Side-chain replacements in a minibinder against a MEKHLA domain protein

The target is a MEKHLA domain-containing protein from Cyanophyceae.

Target sequence: MTTQPWLTPAAIAQVQLILDSYHHWFGADLIDRSESPQKQAAILFDAPLVVFSHGTEADPIYNYGSRLGLELWERSWEELLQMPSRQSAEPLAQVQAERNQLLASSRSYGFKTGFSGVRITKSGKRVRIEDVKLWDLLDPAGNYRGQAAVYSKWTNLD

Starting binder sequence: MSLIEIVQRLLRALNYYLRYLYVRKARRRAAGSSEESAAEDAADEALADAIREMMEFLMRRLAELEAQ

All structures here are computer models, and every effect on binding is predicted from them rather than measured.

The first mutant, A26N, improves predicted affinity for the target. Ala26, on the binder's first helix, rests against target Pro140. Asparagine keeps that contact and adds a hydrogen bond to the proline's backbone, which a methyl group cannot make and which probably explains the gain. This mutant becomes the current lead.

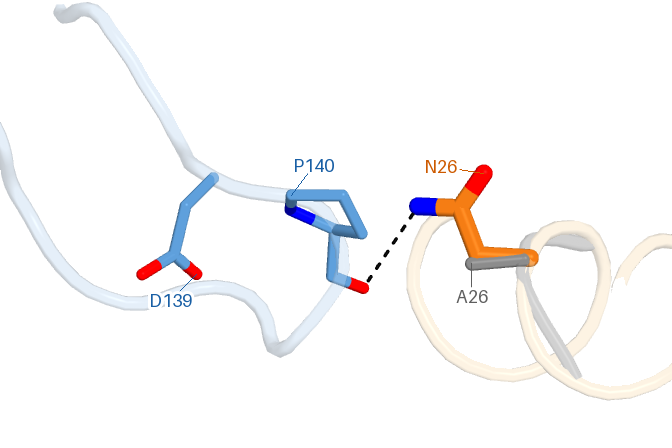
A26N beside target Asp139 and Pro140, with the old side chain in gray, the new one in orange and target residues in blue. Only one of the repeated predictions is pictured each time, with dashes for its possible hydrogen bonds; the text goes by what most predictions agree on, which may be fewer bonds.

R19D is predicted to be a large regression from the current lead. On the first helix, Arg19 lies against target Leu138. The shorter, oppositely charged aspartate gives this up and hydrogen-bonds to target His24, while binder Asn15 shifts its hydrogen bond from the backbone of target Ser108 to that of Tyr109. A new bond apparently cannot make up for arginine's reach and charge, so Arg19 stays.

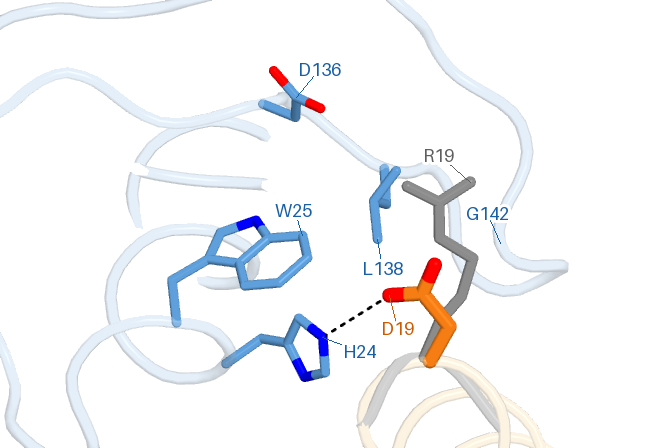
R19D with target His24, Trp25, Asp136 and Leu138.

The N15S mutant is expected to bind better than the current lead. Asn15, on the first helix, touches target Trp25 and Tyr109 and hydrogen-bonds to the backbone of Ser108. Serine lets go of Trp25 and Ser108, stays against Tyr109 and bonds to its backbone. The small hydroxyl side chain may simply fit this spot more comfortably. N15S is carried forward.

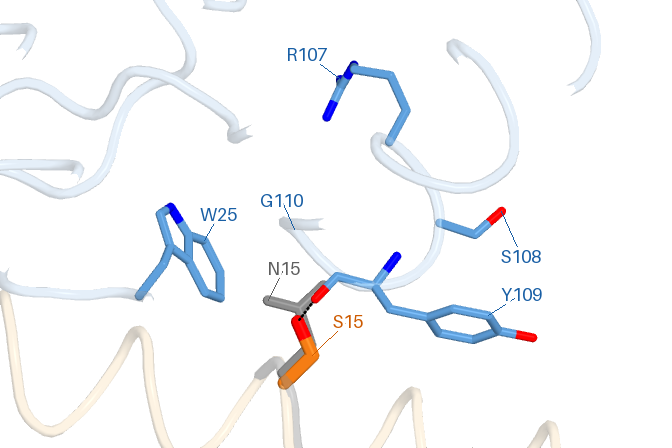
N15S with target Trp25, Ser108 and Tyr109.

The binder with D49N roughly matches the current lead in predicted binding. Asp49, on the second helix, has no lasting partner on the target, and asparagine only grazes target Gly27. Charge seems to matter little at this fringe position, and the replacement is dropped.

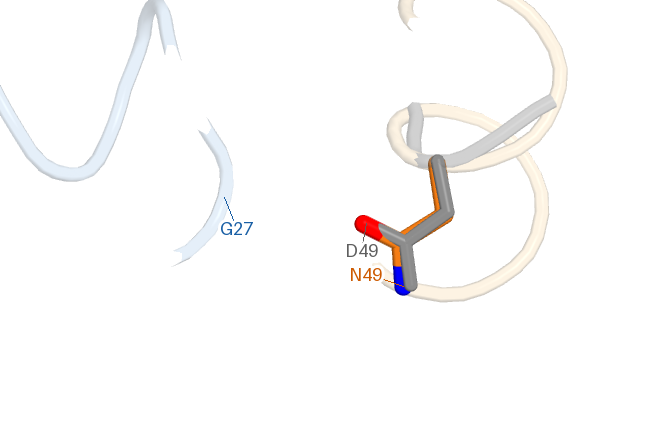
D49N near target Gly27.

If the binder acquires L11F/R19K/N26H/M55I, the complex is predicted to be less stable. Phe11 adds target Phe111 to its contact with Tyr109, and Ile55 still meets Phe111. Lys19, however, touches target Leu138 and Gly142 but lacks the Asp136 salt bridge and Trp25 contact that Arg19 makes in the current lead. His26 loses the hydrogen bond to target Pro140. Elsewhere, binder Glu45 gains a bond to target His23, while packing around target Trp25 and Tyr109 thins. No one replacement can be blamed, and none is kept.

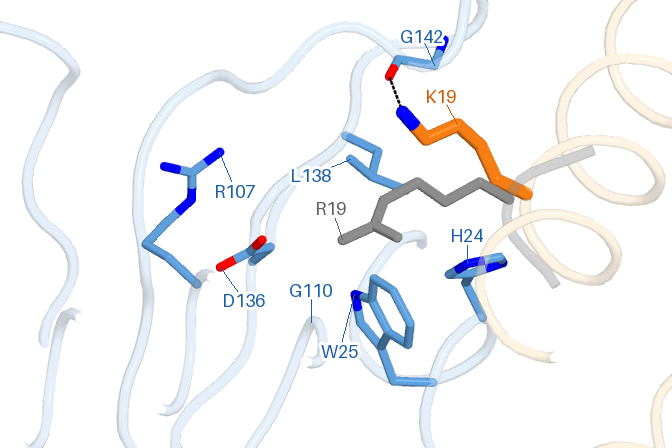
R19K with target Trp25, Asp136, Leu138 and Gly142.

L11I leaves predicted affinity essentially as it is. Leucine and isoleucine at this first-helix position both lean on target Tyr109, suggesting that the ring accepts either hydrophobic shape. The current lead is unchanged.

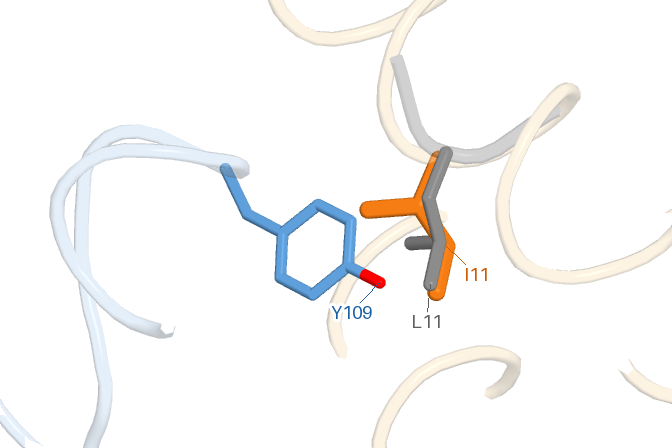
L11I beside target Tyr109.

V23L/N26S/R52N/L62N is computed to be a major step back. The mutant cannot be placed reliably on the target, so only the old contacts offer clues. Binder Val23, Asn26 and Leu62 meet target Ala141, Pro140 and Tyr109, respectively. Arg52, on the second helix, hydrogen-bonds to the backbone of target His23 and His24 and lies along Trp25, Phe26 and Gly27. Shortening it could be costly, but its effect cannot be separated from the others. The set is discarded.

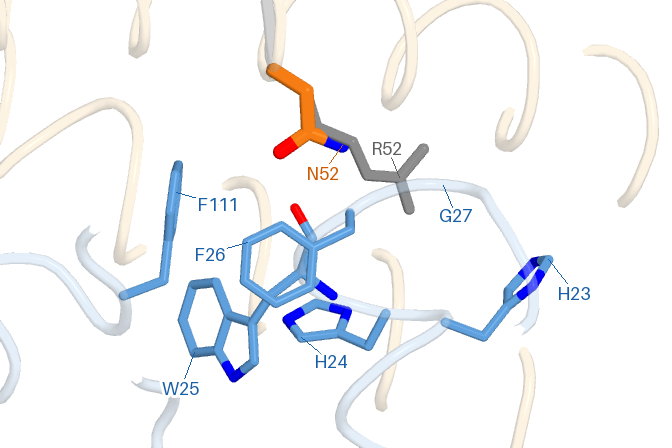
R52N, overlaid on the earlier design's pose, with target His23 through Gly27 and Phe111.

The S15G/L18I/N26T/M55Q mutant is expected to bind far worse than the current lead. Gly15 loses the hydrogen bond to target Tyr109 and only brushes that residue and Trp25. Ile18 still meets target His24 and Trp25, adding a backbone hydrogen bond with His24. Thr26 preserves the bond to target Pro140, and Gln55 remains against target Phe111. Binder Met59 picks up target Lys112, while Val23 leaves target Ala141. Removing the serine hydroxyl, putting flexible glycine in a helix and setting a polar amide against an aromatic ring are all plausible costs. None of these replacements is retained.

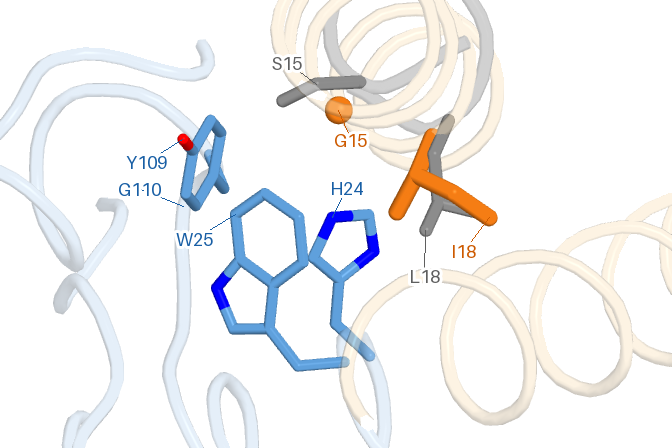
L18I and S15G with target His24, Trp25, Tyr109 and Gly110.

The binder with R29K is predicted to perform about as well as the current lead. Neither side chain at this first-helix position engages the target consistently, and the positive charge is preserved, so the interface probably has little to respond to. Arg29 stays.

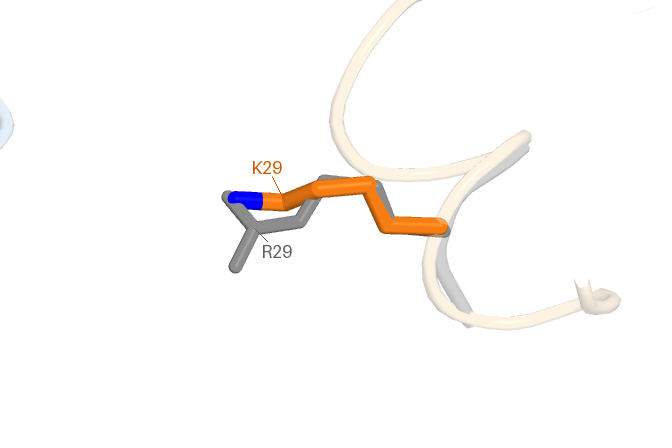
R29K, with no target residue close enough to be drawn.

With R12M, the modelled complex is about as stable as before. Methionine sits against target Tyr109 as arginine does, although binder Arg19 loses touch with target Trp25. This first-helix position seems to need no charge to cover the ring. The replacement is not adopted at this step.

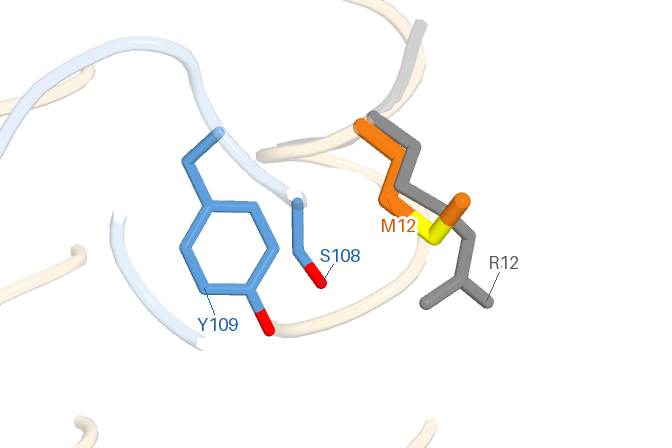
R12M beside target Ser108 and Tyr109.

R12M/Y22Q/K25Y/R52H greatly weakens predicted affinity, and no trustworthy bound arrangement emerges. In the current lead, Tyr22 on the first helix contacts target His24 and Leu138 and hydrogen-bonds to the Leu138 backbone, whereas Lys25 merely skims target His23. R12M is tolerated alone, so suspicion falls mainly on losing the well-connected Tyr22 and Arg52, though neither is tested separately. The current lead stands.

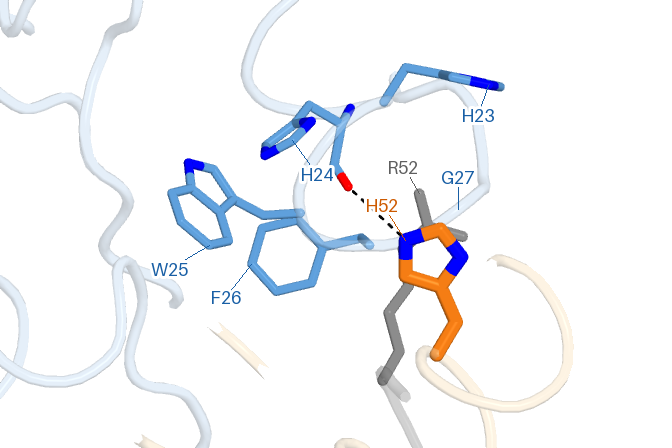
R52H with target His23, His24, Trp25, Phe26 and Gly27.

L11V/R12V/N26V/E45Q is a predicted regression from the current lead. Val11 and Val12 still reach target Tyr109, while Gln45 gives up a faint contact with target His23. Val26 touches target Pro140 without hydrogen-bonding to it, and binder Val23 parts from target Ala141. The losses around Pro140 are a reasonable explanation, but the other replacements may contribute. This mutant is set aside.

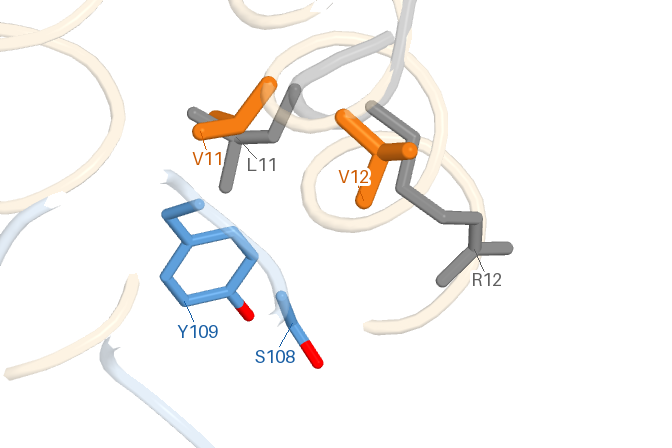
R12V and L11V beside target Ser108 and Tyr109.

The E56D mutant is expected to bind about as well as the current lead. Glu56, on the second helix, has no persistent contact with the target in that design, and the shorter aspartate finds none either. Trading one unengaged acid for another appears to accomplish little, and the replacement is not kept.

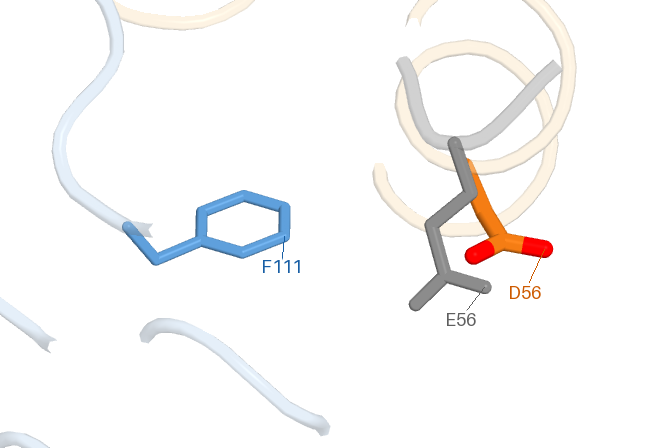
E56D near target Phe111.

The binder with E45S comes out about level with the current lead in predicted affinity. Glu45, on the second helix, makes only glancing contact with target His23, and serine loses it. That contact is probably dispensable, but with nothing gained, Glu45 remains.

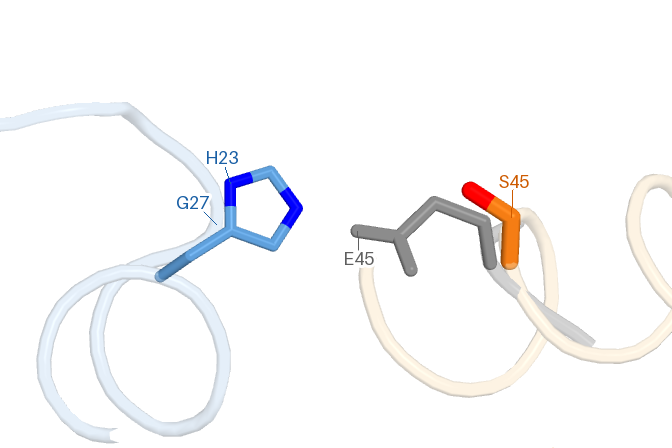
E45S near target His23 and Gly27.

If the binder acquires N26L, the complex is predicted to be much less stable. Leucine still rests against target Pro140, but its side chain cannot hydrogen-bond to the backbone, and binder Val23 loses target Ala141. Because this replacement comes alone, it is good evidence that the site prefers a polar amide to a hydrocarbon of similar size. Asn26 stays.

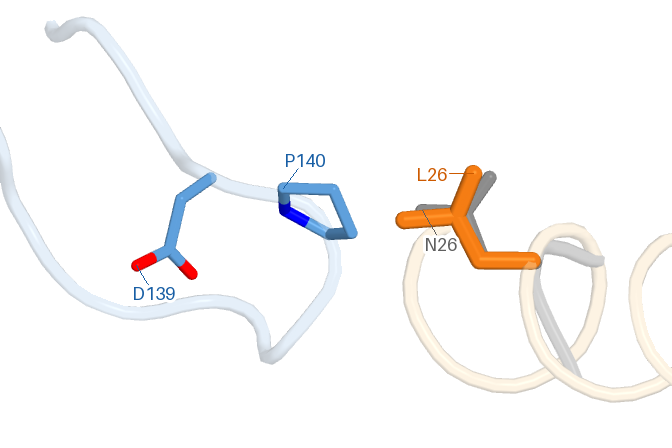
N26L beside target Asp139 and Pro140.

L11I/R12M/A43E/E56L improves predicted affinity over the current lead. Ile11 and Met12 both keep contact with target Tyr109, and position 43 on the second helix remains unengaged. Leu56 now settles against target Phe111, offering the ring a hydrophobic partner. Since L11I and R12M each change little alone, this contact is an attractive explanation, but E56L is not isolated, and A43E or the combination may matter. All of these replacements are kept.

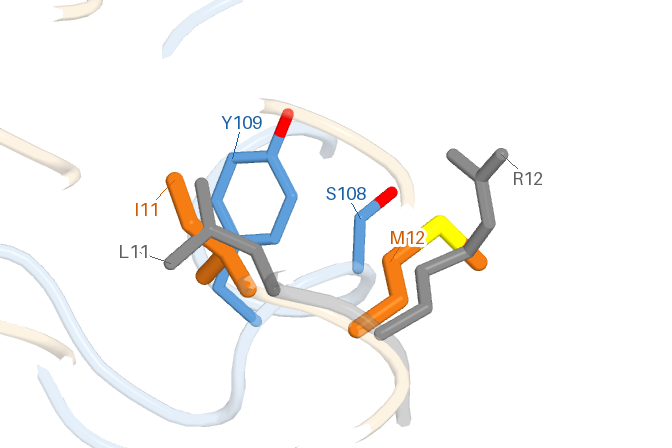
R12M and L11I beside target Ser108 and Tyr109.

The best design overall is L11I/R12M/N15S/A26N/A43E/E56L. It has a confidently modelled interface and is predicted to bind far better than the starting binder.

Final binder sequence: MSLIEIVQRLIMALSYYLRYLYVRKNRRRAAGSSEESAAEDAEDEALADAIREMMLFLMRRLAELEAQ

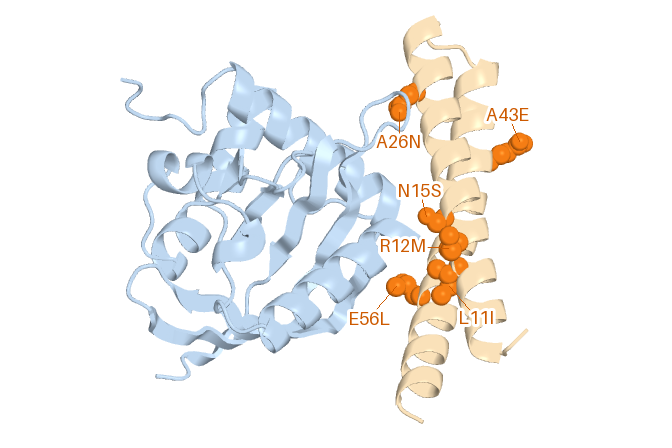
The final complex, with the target in pale blue, the binder in pale orange and side chains that differ from the start as orange spheres.

Against this target, the predictions favor side chains that hydrogen-bond to its exposed backbone. The clearest cases are a small serine at binder position 15, bonding to target Tyr109, and asparagine at 26, bonding to target Pro140. Binder Tyr22 does the same for target Leu138, and Arg52 for target His23 and His24, although their importance is inferred from contacts and combined replacements. Position 19 favors a long, positive arginine that can lie across target Trp25 and Leu138 and pair with Asp136.

Around these polar contacts, the predictions favor hydrophobic cover for the target's rings: binder Ile11, Met12, Met59 and Leu62 on Tyr109, binder Met55, Leu56 and Met59 on Phe111, and binder Leu18 on His24 and Trp25. Binder positions 11 and 12 tolerate some variety, and the single replacements tried at 29, 45 and 49 make little predicted difference. The models argue against aspartate at 19 and leucine at 26 and, less directly, against glycine at 15 or shorter side chains at 22 and 52.